Designing a nanobody against a bacterial PfkB carbohydrate kinase domain

The target, a bacterial carbohydrate kinase PfkB domain-containing protein: MKVACFTVATMDYFPQQRRHFPGGNALNQAVRFSDLGLESAFIGAVGTDSAGDTIQSLFEKRHVDTSHMYRLPGATANNQLVNDESGERFGVEGTWTGGVYDEFTMSEADWDHIASFELWSTHADGKHYETALERKSTSNFLVVDFLHFNTYELLLKGRDTVDIAYFGGVPEQQKELEKLSRDFPGVIVLTLGAKGSIAIRDGETFYQPALPLDKVVDTTGCGDAFQSGFTTRYIASRNIQKSLMQGAEMGRKAAMNYGGIQ

The starting binder, a nanobody of 121 residues: QVQLVESGGGLVQAGGSLRLSCTASGYTIKDHPMAWYRQAPGKERELVAAIYGLGYTSYADSVKGRFTISRDNTKNTVSLQMDSLKPEDTAVYYCNALTSRKGSGVPYLFWGQGTQVTVSS

In silico complex, binder last:
Amino acid sequence: MKVACFTVATMDYFPQQRRHFPGGNALNQAVRFSDLGLESAFIGAVGTDSAGDTIQSLFEKRHVDTSHMYRLPGATANNQLVNDESGERFGVEGTWTGGVYDEFTMSEADWDHIASFELWSTHADGKHYETALERKSTSNFLVVDFLHFNTYELLLKGRDTVDIAYFGGVPEQQKELEKLSRDFPGVIVLTLGAKGSIAIRDGETFYQPALPLDKVVDTTGCGDAFQSGFTTRYIASRNIQKSLMQGAEMGRKAAMNYGGIQ
Amino acid sequence: QVQLVESGGGLVQAGGSLRLSCTASGYTIKDHPMAWYRQAPGKERELVAAIYGLGYTSYADSVKGRFTISRDNTKNTVSLQMDSLKPEDTAVYYCNALTSRKGSGVPYLFWGQGTQVTVSS
Repeated sequence: MKVACFTVATMDYFPQQRRHFPGGNALNQAVRFSDLGLESAFIGAVGTDSAGDTIQSLFEKRHVDTSHMYRLPGATANNQLVNDESGERFGVEGTWTGGVYDEFTMSEADWDHIASFELWSTHADGKHYETALERKSTSNFLVVDFLHFNTYELLLKGRDTVDIAYFGGVPEQQKELEKLSRDFPGVIVLTLGAKGSIAIRDGETFYQPALPLDKVVDTTGCGDAFQSGFTTRYIASRNIQKSLMQGAEMGRKAAMNYGGIQ
Repeated sequence: QVQLVESGGGLVQAGGSLRLSCTASGYTIKDHPMAWYRQAPGKERELVAAIYGLGYTSYADSVKGRFTISRDNTKNTVSLQMDSLKPEDTAVYYCNALTSRKGSGVPYLFWGQGTQVTVSS
């Protein structure tokens, strides 16, 4: 099975640890899908800087196809992240720089390349979500990260096209997502951190408690790791409860490390 | 650049009312989670009220039935109507937003400077 992950890849700085780690939704998904045995490709841009070199080396080491990754003049996307006492991570205000990511747009050749890929993975607030809705065919399975806040308008725009919609949030959003699920044929997944996870389909709710963890180091990329685990199991089995469990297992592993990928 | 500016705090007698407002700039609050927190002297900051994407609301047990959170998308403002105020509601009240920078995929917490509410007996 071939998966296309597009388009965000970052180099994240953790001032508390004084270290840089690769990150970004598409980077994390591409690596996690490859680790789970899929033929994984990253489509996007990194700079001609040392961060871009590091990301390219990571993808090669982790067997991610970079034939449609572009090295552009300028900086690789970057951010600064901090953790609170519970291990939840947040961006430092004013430190996001999109760099070459902001300038990059997928070409017709890029879309043609992934047209035959069975799985597409992206995030909703990126510039390629709406184009993916237009380009997706019945041969593609589309999973989308809608992040920690909703723009339920974007979810409903994708109602006939998005197969799995991922949200991070709080239990109070369950009722909103249950209501929306009646107009969304795909699976809605809500991750709740220490409170576990929920999947919703056609008004039916499935619950997975969080797995035991001795300590939380960093929640960066936990959502992305959960998504890769859930997606892979769901495509293989169509079993929502088993998919929640595999998502939880992958999220637990990610929470024990700094950065999205090491 | 995101800024949250609170207003409407002050001194009020027990049983009275206040309306707090939080105006956002550099950030569109439409359909995004917004919250009010408060911190009393010597206590931890606590969630008071939140409003979510479809307008669902949640409240701390201590304020249910007395406080109402609302949103005005045309003014880019979230408000907290506080009725039947008690001395234990005395605190600094903070507006809070959880958002991402476009395309980053990472949440950012933004806090206002806070506004003081003092309820006299």

The site has a helical part, around target E172, K175 and E176, which meets the binder's CDR2. CDR3 lies along the target strand holding F90 and G91 and reaches loops bearing W96, D125 and F149, while CDR1 sits near target F149 and E153. Numbering runs sequentially along each chain, not by an antibody scheme.

Every structure here, and every verdict of stronger, weaker or equal binding, is computed rather than measured. Each trial modifies the best design so far, the baseline, and is compared with it.

What happens when the binder takes H32N, G55K, G103Y and Y108S together? The predicted effect is strongly negative. In the baseline, binder H32 and G55 only graze the target, but the G103 backbone hydrogen-bonds to target Y101, H123 and D125, and binder Y108 hydrogen-bonds to target N79. A ring at 103 could crowd its neighbours, and serine at 108 could fall short of them. The variant cannot be placed reliably, however, and this trial cannot divide the blame.

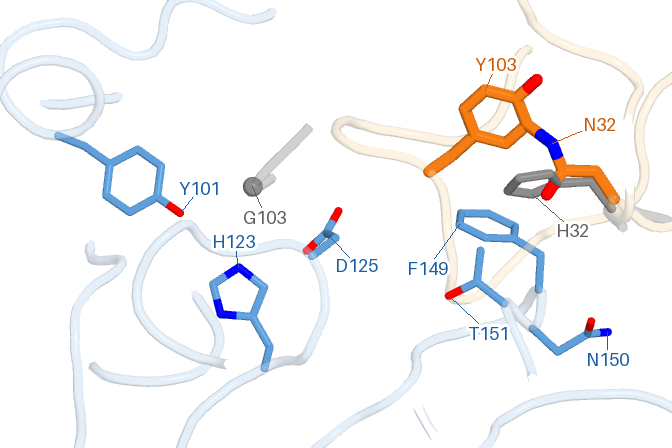
G103Y and H32N, laid onto the baseline pose near target Y101, H123, D125 and N150, with old side chains gray, new ones orange and target residues blue. In every panel, a dashed line is a polar contact in that particular model; the text goes by what most predictions agree on, which may be fewer bonds.

How about D31P, L54F, Y56N and S100G? This variant is predicted to bind far more weakly, and its position on the target is uncertain. Binder D31 originally lies near the like charge of target E153, binder L54 and Y56 both rest against target E176, and binder S100 hydrogen-bonds to target D125. Losing that hydroxyl, reshaping CDR2 or stiffening CDR1 with proline might each outweigh any relief of repulsion.

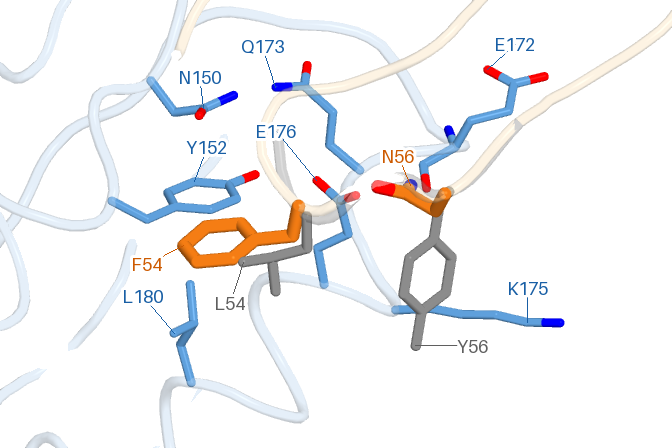
L54F and Y56N, overlaid on the baseline pose beside target Y152, K175 and E176.

What does S100T do alone? Predicted binding is essentially unchanged, and the baseline keeps serine. Threonine at this CDR3 position makes the same hydrogen bond to target D125 and lies against F149 just as serine does. Its extra methyl group seems to fit without adding anything.

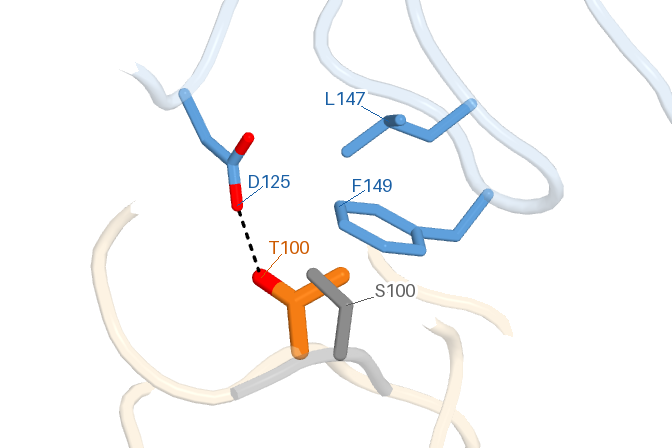
S100T with target D125, L147 and F149.

And Y108S by itself? Predicted binding is greatly reduced. Besides bonding to target N79, this CDR3 tyrosine lies across G91, V92 and E93. Serine keeps a hydroxyl but presumably lacks the reach and surface for those jobs, and no dependable complex emerges. This change would suffice to explain the first trial, though that does not clear its companions.

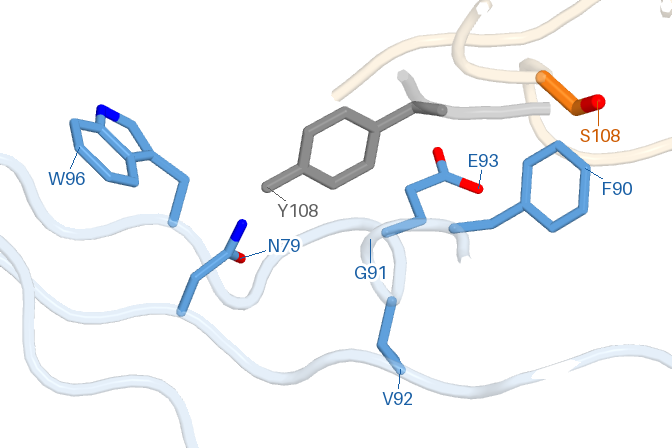
Y108S, overlaid on the baseline pose near target N79, G91, V92 and E93.

Suppose CDR2 takes Y56E: what follows? The predicted effect is positive, and this becomes the baseline. Like tyrosine, glutamate rests against target K175 and E176 and keeps a backbone hydrogen bond to E176, so the contacts alone do not explain the gain. Its negative charge may suit the nearby target lysines K175 and K179, although no salt bridge appears.

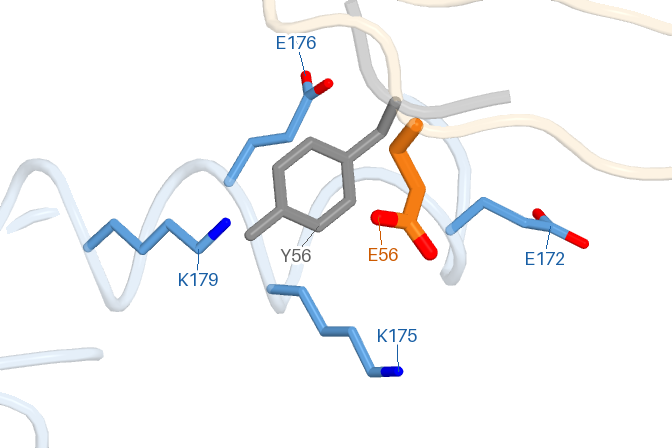
Y56E among target E172, K175, E176 and K179.

What does G105S do in CDR3? The nanobody is predicted to bind much more weakly. The glycine only brushes target H123, D125 and L147, yet with serine there is no trustworthy placement. Perhaps space is tight, or the loop needs a backbone shape that glycine adopts most easily. A lightly contacting residue is not necessarily free to change.

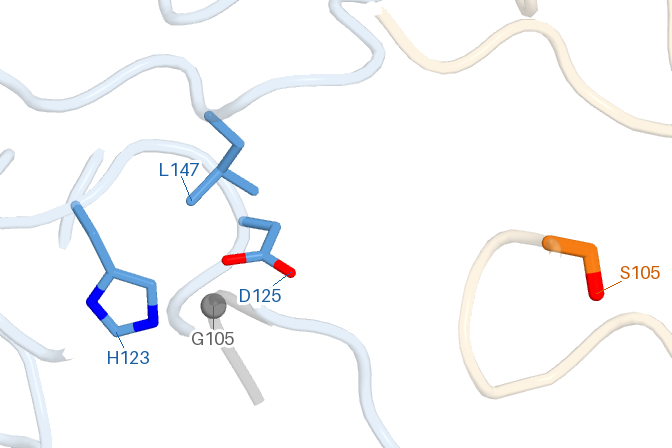
G105S, overlaid on the baseline pose beside target H123, D125 and L147.

How does Y108H compare with the baseline? Predicted binding falls sharply, and the arrangement of the complex is left unresolved. Histidine offers an aromatic ring and can hydrogen-bond, but it is shorter and more polar than tyrosine. Taken with serine, it suggests that reaching target N79 while covering G91 through E93 takes tyrosine's length and shape.

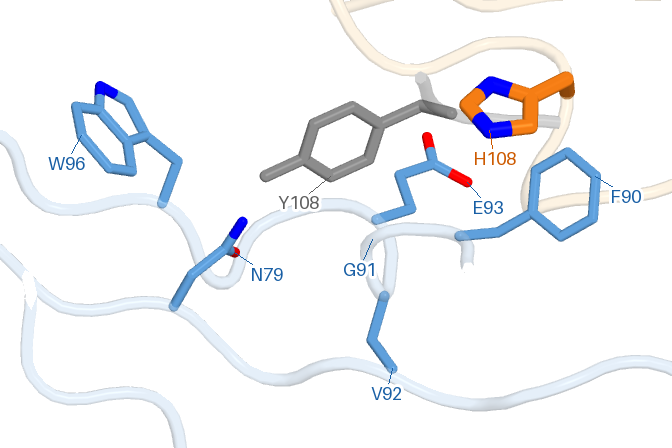
Y108H, overlaid on the baseline pose near target N79, G91, V92 and E93.

What comes of pairing D31N with L109R? Predicted binding is improved, and both changes are carried forward. In CDR3, arginine keeps leucine's contact with target F90 and adds a salt bridge to D84, a natural use of a long carbon stem with a charged tip. Binder residue 31 only skims target N150 before and after, though it sheds a negative charge. The salt bridge is the more visible explanation, but neither change is tested alone.

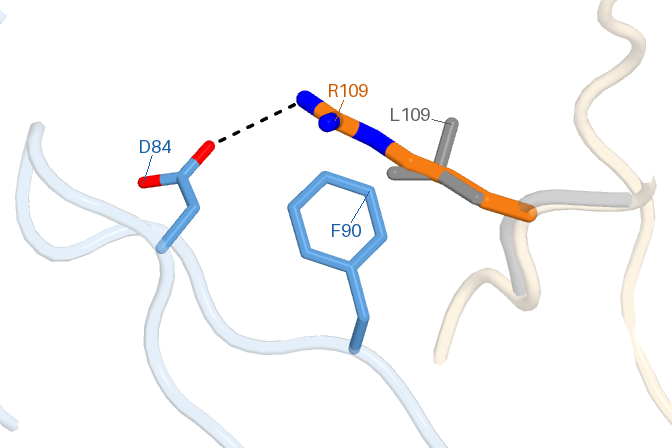
L109R with target D84 and F90.

Where do H32N, P33N, S58K and R101V lead? The design is predicted to bind more tightly, and all four join the baseline. The contacts do not show why. Binder residue 32 loses its hydrogen bond and packing with target N150, and residue 33 trades packing against target F149 for a faint touch on Q173. Binder K58 still meets target E172, and binder V101 still meets target W96. Lysine near an acid and valine against an aromatic ring are sensible pairings, but neither can be given the credit.

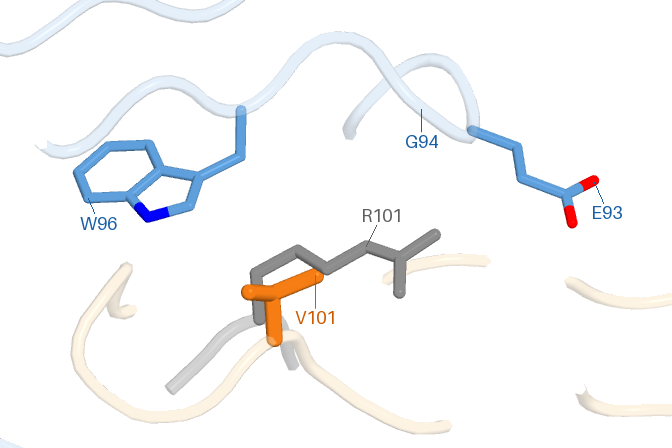
R101V near target E93, G94 and W96.

What about K102G in CDR3? Its predicted effect is positive, so the baseline adopts it. The lysine makes only glancing contact with target D125, and the glycine is similarly slight against target W96, Y101 and D102. Elsewhere, binder N31 gains a hydrogen bond to target E153. The benefit may be indirect, with a more flexible loop letting the nanobody settle differently.

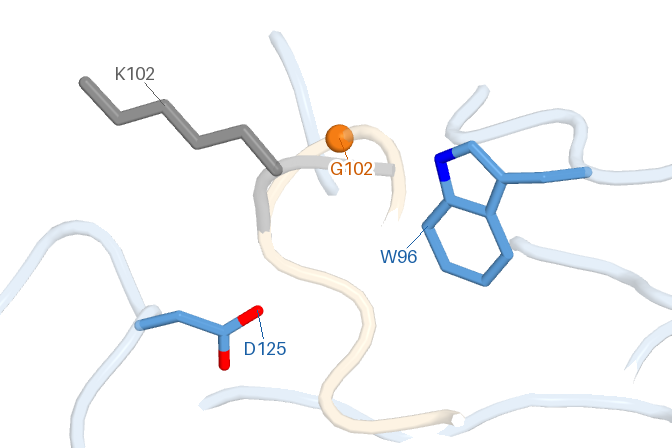
K102G with target W96 and D125.

How does the binder respond to S100R? Predicted binding is much reduced, with no convincing bound arrangement. Arginine might seem a good partner for target D125, but serine already hydrogen-bonds there while sitting against target F149. Since threonine is tolerated, the likely problem is that arginine is too long for the space.

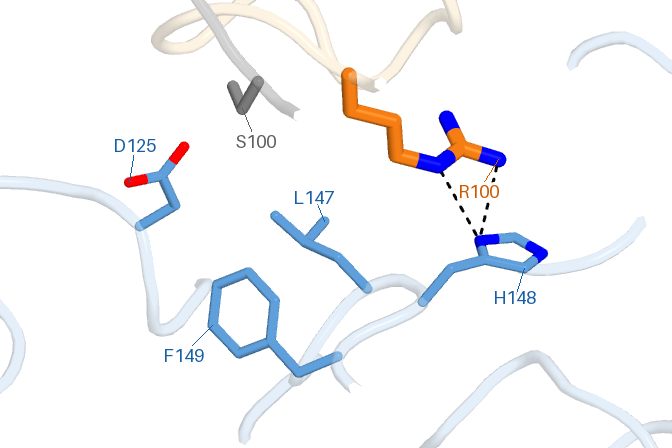
S100R with target D125, L147, H148 and F149.

What would you expect from G105L? The effect on predicted binding is large and negative. In the current baseline, the backbone of binder G105 hydrogen-bonds to target D125, whereas the leucine variant cannot be positioned with any assurance. With a small polar side chain and a larger hydrophobic one both costly, the trouble seems to be having a side chain at all.

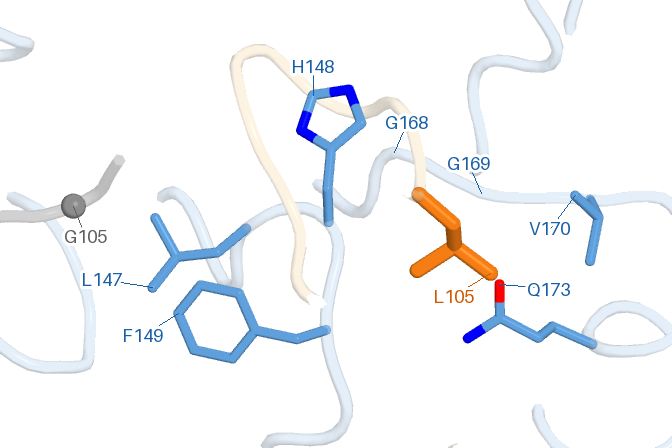
G105L, overlaid on the baseline pose near target L147, H148, F149 and V170.

What if Y52L and G105H come together? The pair is predicted to bind far more weakly. In CDR2, leucine retains tyrosine's contacts with target V170, E172 and Q173. Histidine at 105 lies against target G24 but loses the backbone bond to D125, while binder K58 gains a salt bridge with target E172. New contacts evidently need not mean a better design. The other changes at 105 cast suspicion on histidine, but Y52L may contribute.

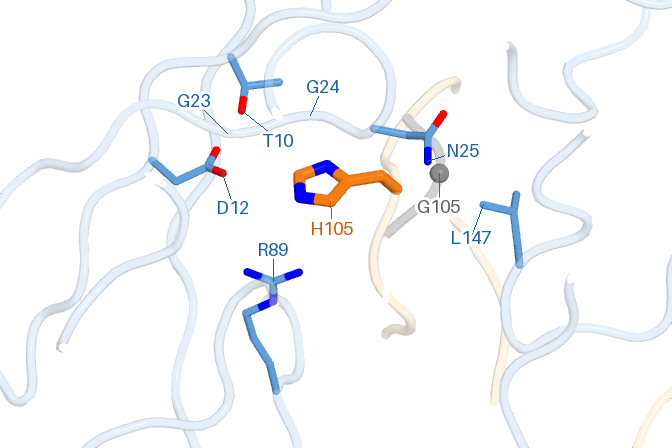
G105H near target G23, G24, N25 and L147.

What results from L98H, V101L, V106W and P107I, all in CDR3? Predicted binding drops steeply. Binder residue 98 stays against target F90, and residue 101 loosens from target W96. Tryptophan at 106 presses on target L81 and R89, where valine made only light contacts. Isoleucine at 107 keeps proline's contacts, including the backbone bond to target G91, and adds L147 and F149. Binder N31 loses its backbone bond to target N150. Added bulk or the loss of proline's rigidity may outweigh the extra packing, but the four changes cannot be separated.

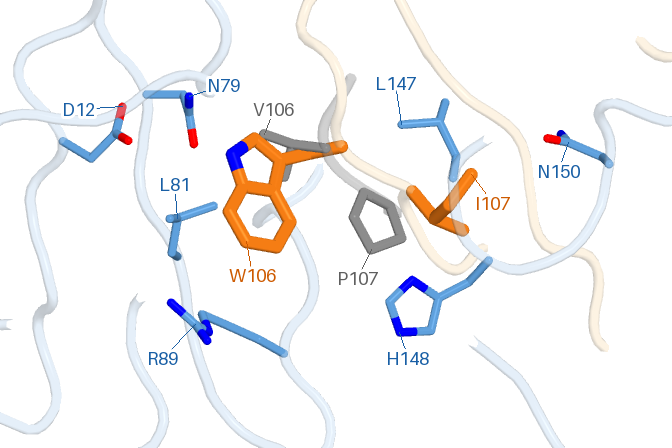
P107I and V106W with target L81, R89, L147 and H148.

The best design is therefore the baseline reached with K102G, carrying D31N, H32N, P33N, Y56E, S58K, R101V, K102G and L109R. It is predicted to bind far more tightly than the start, and its interface is modelled with confidence.

Its sequence: QVQLVESGGGLVQAGGSLRLSCTASGYTIKNNNMAWYRQAPGKERELVAAIYGLGETKYADSVKGRFTISRDNTKNTVSLQMDSLKPEDTAVYYCNALTSVGGSGVPYRFWGQGTQVTVSS

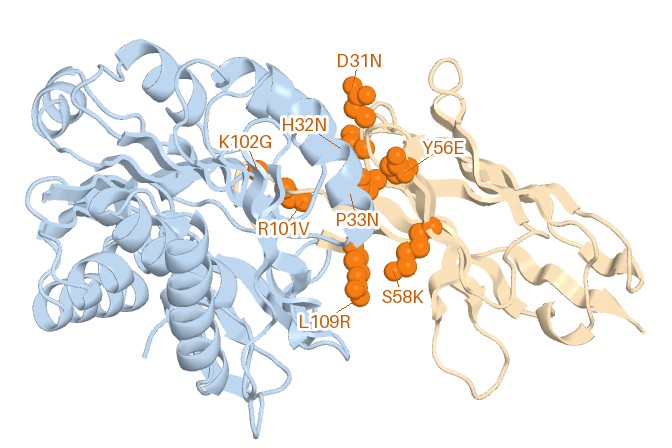
The whole final complex, with the target pale blue, the binder pale orange and side chains that differ from the start as orange spheres.

So what does this target want? The predictions favor a CDR3 that approaches closely through its backbone, with binder G103 bonding to target Y101 and H123, binder G105 to target D125, and binder P107 to target G91. They favor a small hydroxyl side chain at binder position 100, glycine at 102, and tyrosine at 108 to reach target N79. In CDR2, binder residues 54 to 56 hold target E176 through backbone bonds, with glutamate preferred over tyrosine at 56. Binder R109 beside target D84, binder K58 beside target E172, binder V101 on target W96 and binder N31 near target E153 also belong to the favored design, though each arrives with other changes. The predictions argue against any side chain at binder position 105, a long one at 100, or a shorter one at 108, and against assuming that more bulk in CDR3 will help.